Mutations of a minibinder against a DUF3168 domain-containing protein

A leucine on a helix crowded with charged side chains marked the site on the target, a DUF3168 domain-containing protein from Caulobacteraceae. All structures and binding effects described here came from calculation, not experiment.

Target sequence: MADIGTEVQKAVEAELRTNTAVSSLFGGTTRIFTNKALPDSVYPHIIIGEDQIVGDDTECSEEDDVTVNVHVWAREETPEEGVLKAKAIAGAIRRALRKQLMLTGFTVDDWTYEGTRHLGDPDGETAHSIVTFTYLTTAD

Starting binder sequence: NKMSDEEFEEFLEEFIEYLKNNGLGSEETIEKFRELVLEDEDLRDALKSFSFEVAFKFMFKEYKSFVKAEEKLEELSS

Modelled complex:
């Protein structure tokens, strides 16, 4: 049985690959990577971060708070369109993930949308947004 | 120049009418897309901050991407 952080990451990826609002923003095939983008990055794409805080501070239980940061990178014909694209993808991610995810070996008891950050694009070319969720999980 | 909420609603209705008048999808497909846009406050606020021309171009590109994704799902379920 994999650890809870890995299972949450897998479930997030699976949800984003099958969600039609998300896939429609990619023309039907969502580009998702775990931890890092491919060397020749194609925009837009989603990166699911692995280095998230995994809470295990609940006594007498197998409950963990798992926080996931989902990164969106977008670059379009103009910087303005890039910003719009990143925000559209981030919004679809928020709607896709505000629910009970299906995990192997664990149950999601609660989910919290922590927020979305739309970061500046320091090069003026690429837009970056981060969607953050926390899931309360219990081992089955 | 930021669009007001009223101006955004007019923009969106003009976009929807453009799709319908040019036969660019079923009424059901167009309505699904409209609802996706209306549910995203951050995207709506961003669209309001750009010119009508930029916002319209973006929306049309996104609509085409949405239609392509819908066609792909239909093929898989056939």
């Amino acid at each position: 049985m994999a650890d809870i952080g890995t299972e949450v990451q897998k479930a997030v990826e699976a949800e984003l690959r099958t969600n039609t609002a998300v896939s429609s923003l990619f023309g039907g095939t969502t580009r998702i990577f775990t931890n890092k983008a491919l060397p020749d990055s194609v925009y837009p794409h989603i990166i699911i971060g692995e280095d998230q805080i995994v809470g295990d501070d609940t006594e007498c239980s197998e409950e963990d708070d798992v926080t996931v940061n989902v990164h969106v990178w977008a670059r379009e014909e103009t910087p303005e369109e890039g910003v719009l694209k990143a925000k559209a993808i981030a919004g679809a991610i928020r709607r896709a993930l505000r629910k009970q995810l299906m995990l192997t070996g664990f149950t999601v008891d609660d989910w919290t949308y922590e927020g979305t950050r739309h970061l500046g694009d320091p090069d003026g070319e690429t837009a970056h947004s981060i969607v953050t969720f926390t899931y309360l999980t219990t081992a089955d | 120049n930021k669009m007001s909420d009223e101006e955004f609603e007019e923009f969106l209705e003009e976009f929807i009418e453009y799709l319908k008048n040019n036969g660019l999808g079923s009424e059901e497909t167009i309505e699904k897309f409209r609802e996706l846009v209306l549910e995203d406050e951050d995207l709506r606020d961003a669209l309001k901050s750009f010119s009508f021309e930029v916002a319209f171009k973006f929306m049309f590109k996104e609509y085409k991407s949405f239609v392509k994704a819908e066609e792909k799902l239909e093929e898989l379920s056939s």

In the 78-residue starting binder, L47, F50 and F58 gathered around that leucine, target L84. Binder D40, K57, K61 and E62 formed salt bridges nearby, while S65, K68, A69 and K72 met target S24 and the loop after it. Each mutant was compared with the parent sequence, meaning the best design up to that point.

K68->E, in binder helix 4, was predicted to be harmless. The lysine had rested against target G27, which the glutamate only grazed. Binder K72 traded its contacts with target G28 and T29 for a hydrogen bond to the G27 backbone, suggesting an adaptable edge. The parent sequence was unchanged.

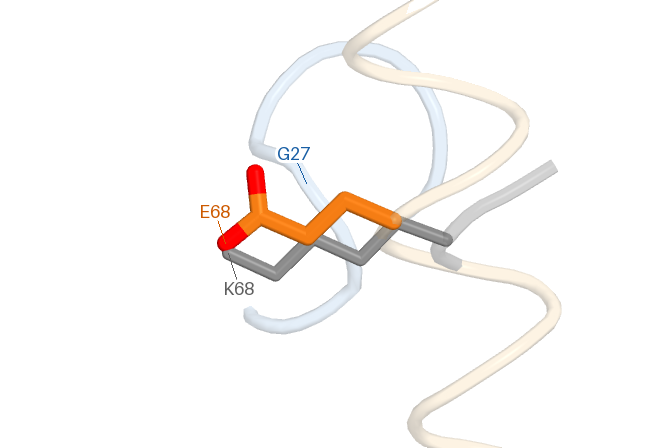
K68->E beside target G27, with the old side chain gray, the new one orange and target residues blue. Here and below, any dashes link polar atoms that lie close in one sampled model; the discussion ignores those that don't recur across predictions.

With K57->W, also in helix 4, the mutant ranked lower and was dropped. The lysine had formed salt bridges with target E77 and E81, whereas the tryptophan mutant could not be placed reliably. A bulky, neutral ring probably could not replace a positive charge between these carboxylates.

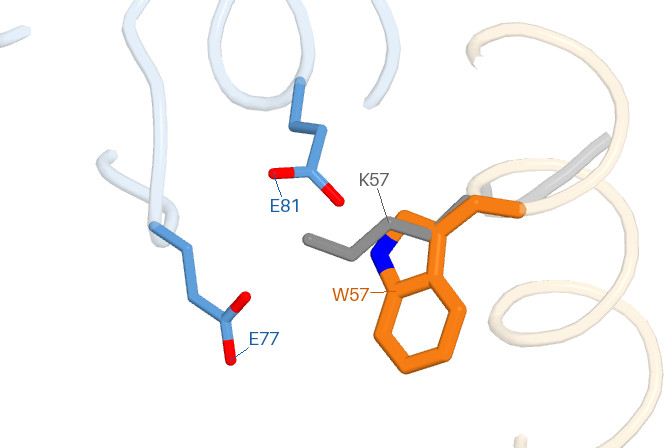
K57->W laid onto the earlier pose, with target E77 and E81.

F50->V and E71->K together were predicted to be helpful and entered the parent sequence. In the loop after binder helix 3, valine lay against target E80 and L84 just as phenylalanine had, so an aromatic ring seemed unnecessary. Position 71, in helix 5, had no persistent target contact before or after. The contacts did not explain the gain, and neither mutation could be credited alone.

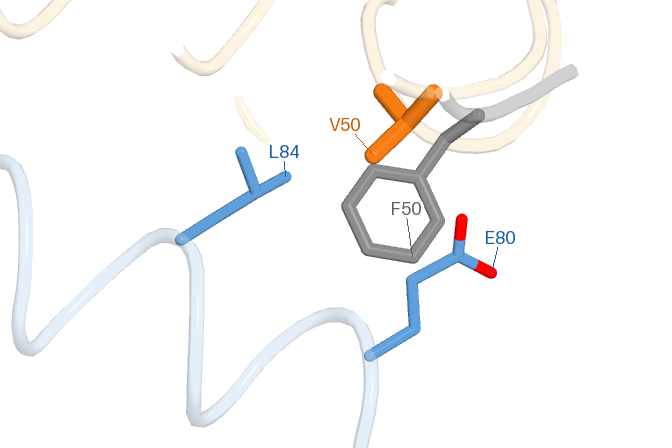
F50->V with target E80 and L84.

L47->G, in helix 3, ranked far lower and was discarded. The leucine only brushed target L84 in this parent sequence, yet without it no dependable binding arrangement emerged. Glycine removes a hydrophobic side chain and tends to loosen helices, so the cost may have lain in the binder's own structure.

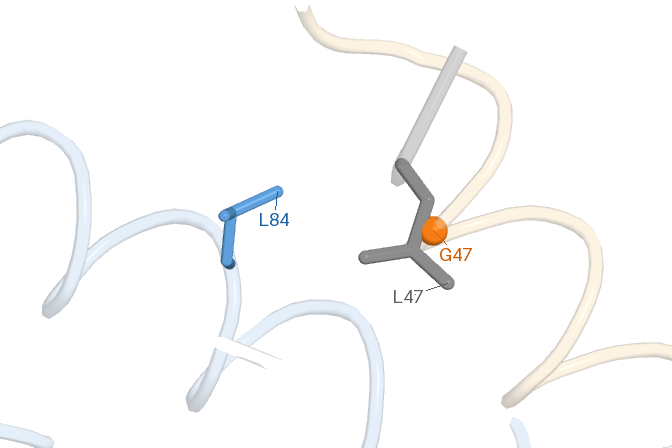
L47->G with target L84.

E39->Q, in helix 2, left the ranking about level and was not adopted. Glutamate and glutamine each made only glancing contact with target R95, so the charge apparently contributed little.

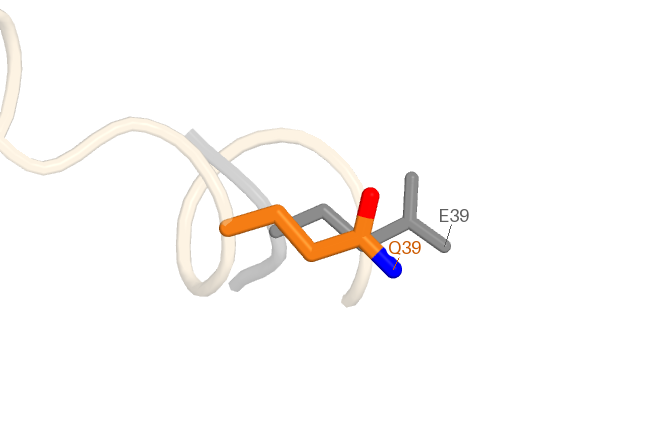
E39->Q, with no target residue close enough to draw.

The A69->N mutant ranked higher and became the parent sequence. Alanine, in the loop after helix 4, had lain against target S24 and G27. Asparagine kept those contacts, reached S23 and G28, and hydrogen-bonded to S23 and the G28 backbone. Binder K72 also bonded to that backbone, leaving target T29. A small amide plausibly suited this patch of hydroxyls and exposed backbone.

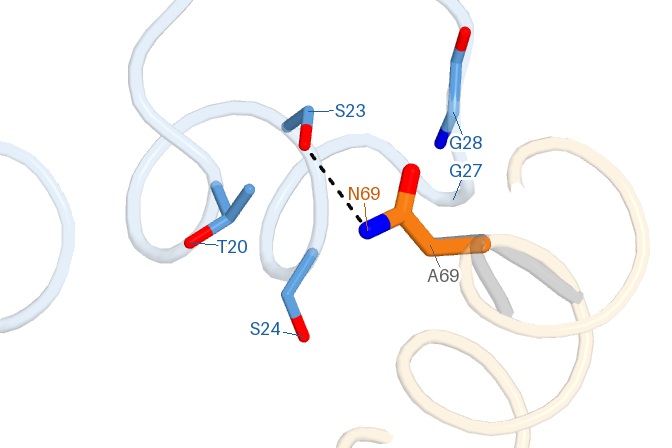
A69->N with target T20, S23, S24, G27 and G28.

Combining D42->E with V50->L was predicted to be very harmful, and neither was kept. The aspartate, in helix 3, had sat against target G91 and formed a salt bridge with R94, while the valine had touched target E80 and L84. The mutant had no trustworthy placement. Both mutations preserved chemistry but added length, so fit may have mattered, although the larger phenylalanine had earlier been accommodated at position 50.

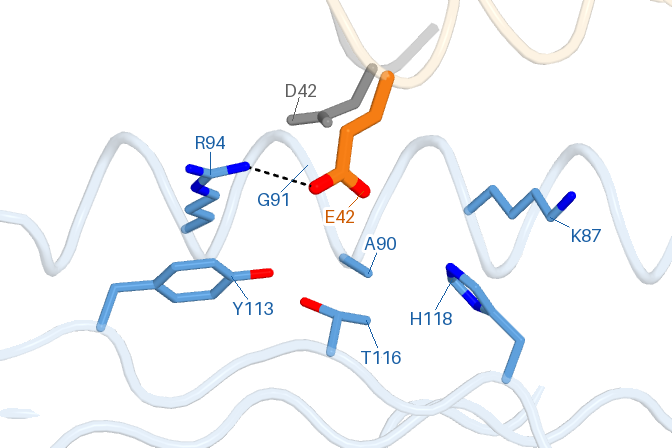
D42->E with nearby target residues, including G91 and R94.

S65->D, in helix 4, ranked far lower and was rejected. Serine had hydrogen-bonded to the backbone of target S24 and G27. Aspartate lost those bonds, though it lay against G27 and gained a salt bridge with target K85. The new ion pair perhaps could not offset placing a carboxylate near backbone carbonyls.

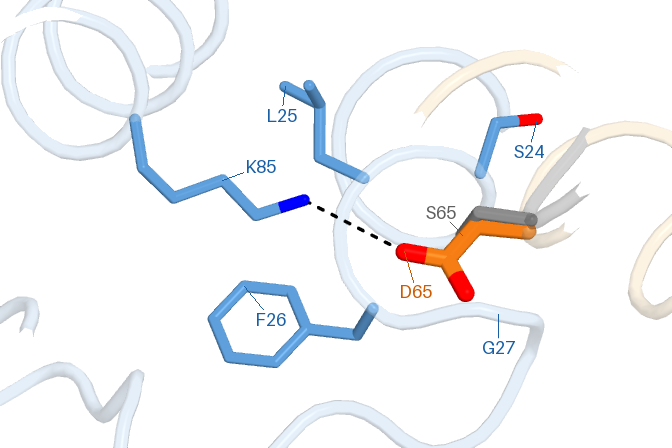
S65->D with target S24, L25, F26, G27 and K85.

The pair D42->W and F58->N was predicted to be severely harmful and was set aside. The aspartate had paired with target R94, and the phenylalanine, in helix 4, had covered target L84 and K85. No reliable complex was obtained. Losing either the charge or the hydrophobic cover could have been responsible.

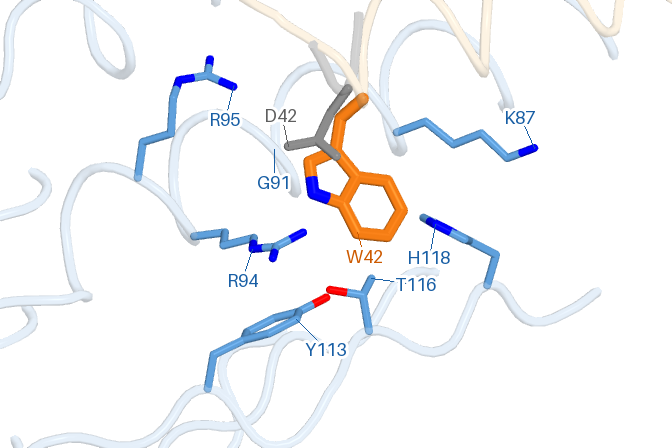
D42->W with nearby target residues, including G91, R94 and R95.

F58->K with F66->Y ranked far below the parent sequence, which was retained. F58 had lain on target L84 and K85, and F66, also in helix 4, had just reached target S24. The mutant's position on the target was uncertain. A lysine facing a leucine and another lysine seemed the likelier cause, but the tyrosine's effect was not separated from it.

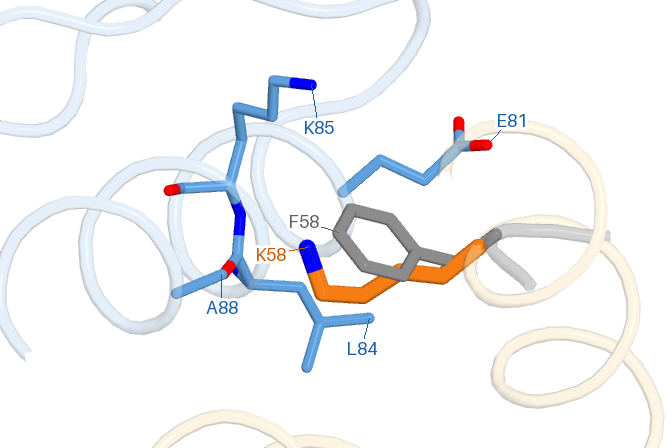
F58->K laid onto the earlier pose, with target E81, L84, K85 and A88.

S65->A was predicted to be harmful and was not carried forward. Without the hydroxyl, the hydrogen bonds to the backbone of target S24 and G27 faded to light contact, and binder K72 moved from target G28 back to T29. Those bonds seemed useful while the binder sat in this orientation.

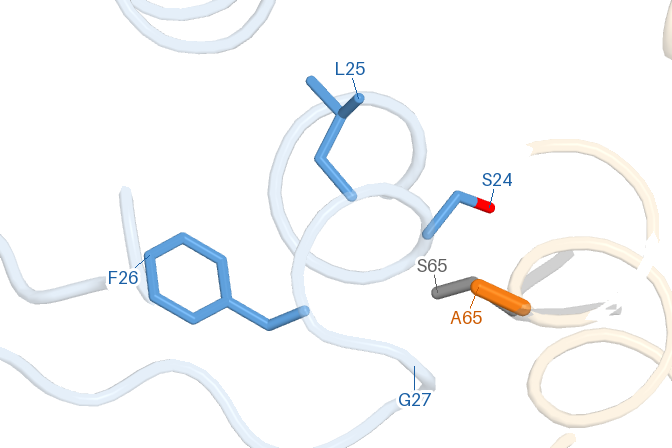
S65->A with target S24, L25, F26 and G27.

For V54->N, in helix 4, the ranking was much lower, and valine stayed. Nonpolar contact with target E80 gave way to a hydrogen bond with the same residue. Farther along, binder N69 gained a bond to target S24 but packed less against S23, and binder S65 lost its backbone bonds. The polar side chain may have disturbed how the whole helix was seated.

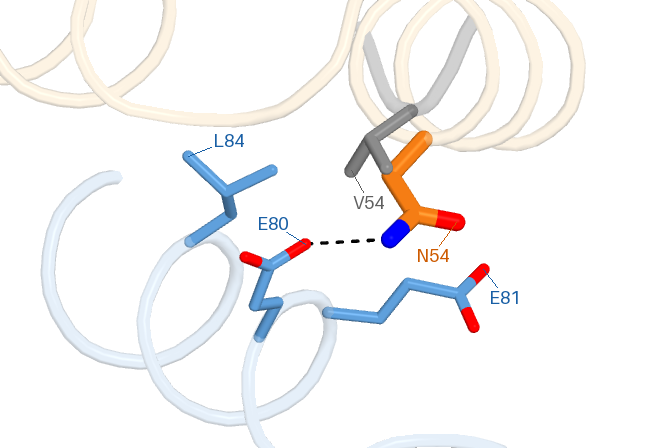
V54->N with target E80, E81 and L84.

D42->S ranked far lower and was abandoned. The aspartate had touched target G91 and paired with R94, and the serine mutant found no convincing placement. Because this mutation was made alone, it implicated position 42 directly. Together with the glutamate and tryptophan mutants, it suggested a need for a short, negative side chain.

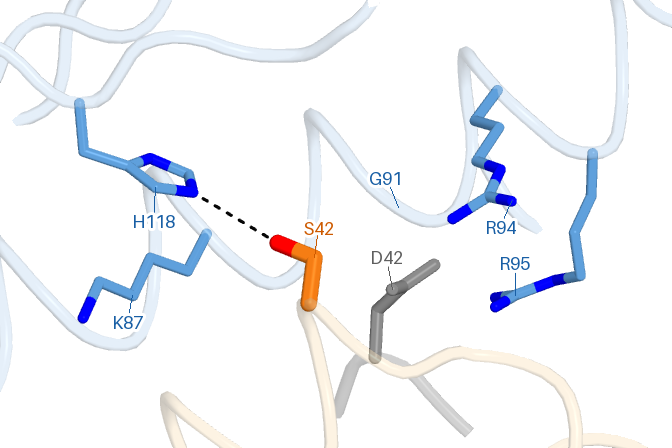
D42->S with target K87, G91, R94, R95 and H118.

S65->P was predicted to be very helpful and was taken into the parent sequence. Proline gave up the serine's bonds to target S24 and G27 and made no lasting contact itself, but the binder shifted. Binder S49 gained a hydrogen bond to target K87, the binder S51 backbone bonded to target E80, and binder V54 met target E81. Meanwhile, binder K61 lost its salt bridge with target E81, E62 its packing against target K85, and N69 its bond to target S23. Unlike alanine or aspartate, proline may have reshaped the end of helix 4 and allowed a better overall fit.

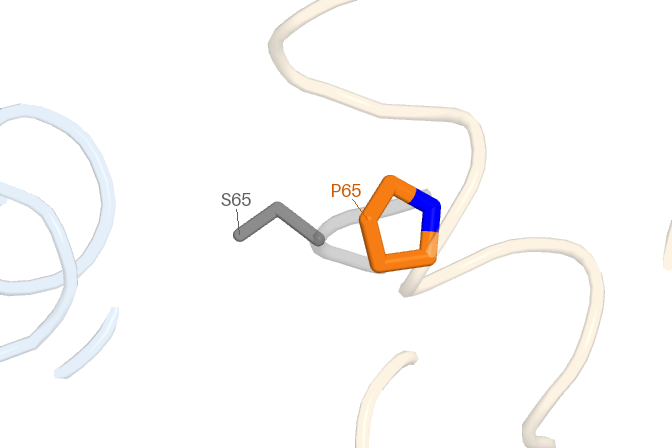
S65->P with the old binder laid onto the new pose and no target residue close enough to draw.

The K32->M mutant, altered in helix 2, ranked far lower and was discarded. Neither side chain had a steady hold on the target, yet contacts vanished between binder S49 and target K87, binder F58 and target L25, and binder E75 and target T20. The effect appeared indirect, and the contacts did not reveal its cause.

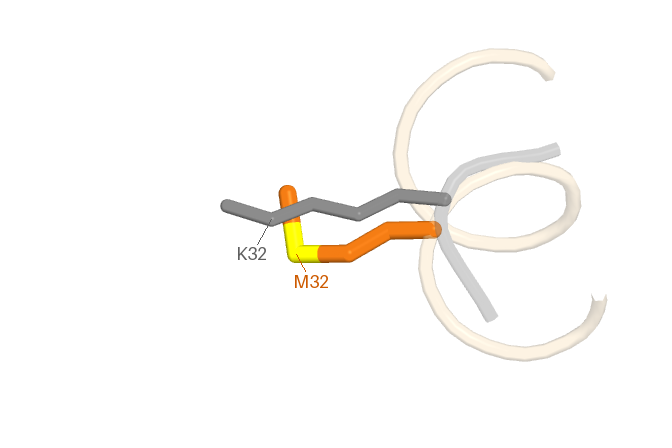
K32->M with the old binder laid onto the new pose and no target residue close enough to draw.

L36->F, also in helix 2, was predicted to be strongly harmful and was not kept. Leucine had made no regular target contact, whereas phenylalanine lay against target A21, S24 and L25. The binder moved, and its N69 bonded to target S23 and S24. However, binder D42, S49 and F58 lost their respective contacts with target R94, K87 and L25. The ring seemed to gain its contacts at the expense of more valuable ones.

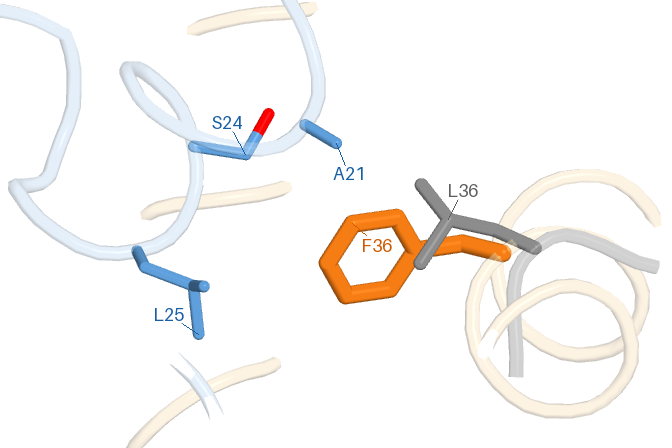
L36->F with the old binder laid onto the new pose, beside target A21, S24 and L25.

S77->A, near the binder's C terminus, was predicted to be harmless and was not adopted. Neither residue engaged the target consistently, in keeping with the unchanged ranking.

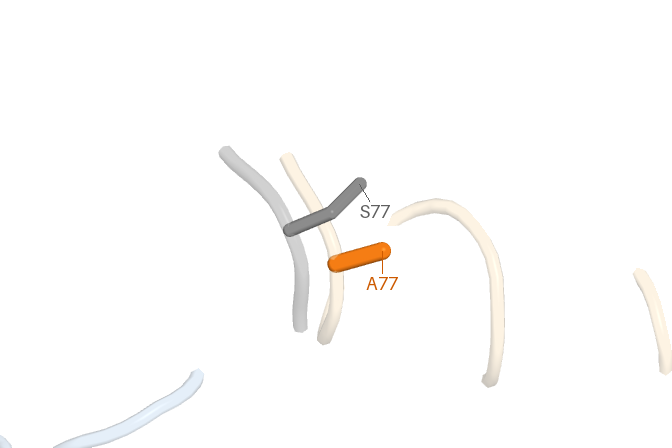
S77->A, with no target residue close enough to draw.

E75->D, in helix 5, ranked about the same, so the parent sequence stood. Both acids rested against target T20, a contact apparently tolerant of a shorter side chain.

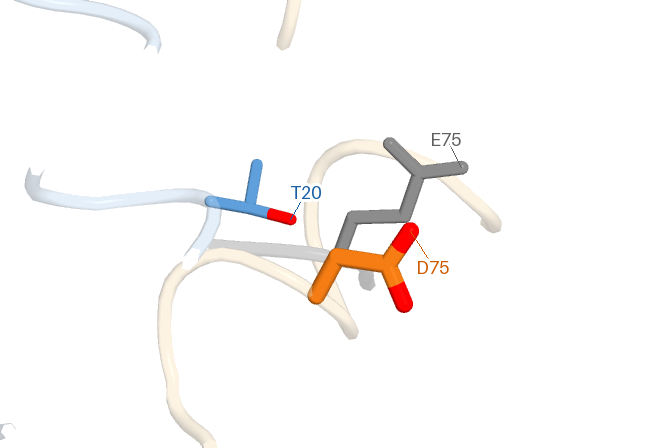
E75->D with target T20.

The best design carried F50->V, S65->P, A69->N and E71->K. It ranked far higher than the starting binder, and its interface was predicted with confidence.

Final binder sequence: NKMSDEEFEEFLEEFIEYLKNNGLGSEETIEKFRELVLEDEDLRDALKSVSFEVAFKFMFKEYKPFVKNEKKLEELSS

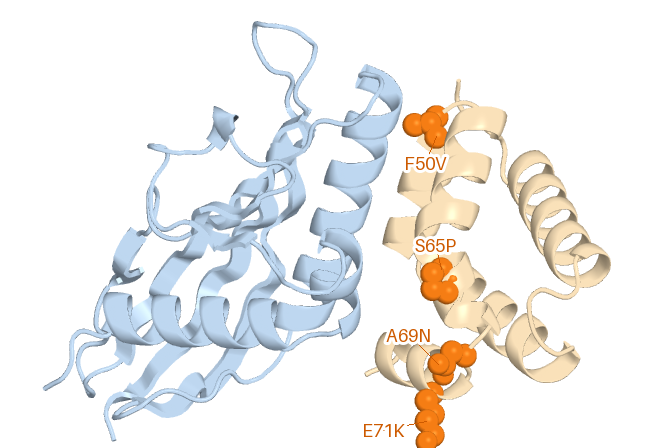
The final complex, with the target pale blue, the binder pale orange and side chains that differ from the start as orange spheres.

Overall, the predictions favored a hydrophobic center bordered by matched charges. Binder L47, V50 and F58 covered target L84, with F58 also reaching L25, K85 and A88, and binder V54 lay against target E80 and E81. The clearest single-mutation evidence supported leucine at 47, a nonpolar residue at 54, aspartate at 42 facing target R94, and a positive residue at 57 facing target E77 and E81. Support for F58 and V50 came from double mutants. Binder S49 and S51 supplied hydrogen bonds, and D40, K61 and E62 further salt bridges, though none of these was varied.

The predictions also favored proline at binder position 65, apparently for its shape. Asparagine at 69 helped before the binder shifted but was not among the final contacts. Positions 39, 68, 75 and 77 tolerated the mutations tried. Changes to avoid included removing the charges at 42 and 57, putting glycine or polar residues in the hydrophobic center, and introducing methionine at 32 or phenylalanine at 36. A new local contact was not predicted to help when established ones were lost in exchange, unless the whole interface settled into a better fit.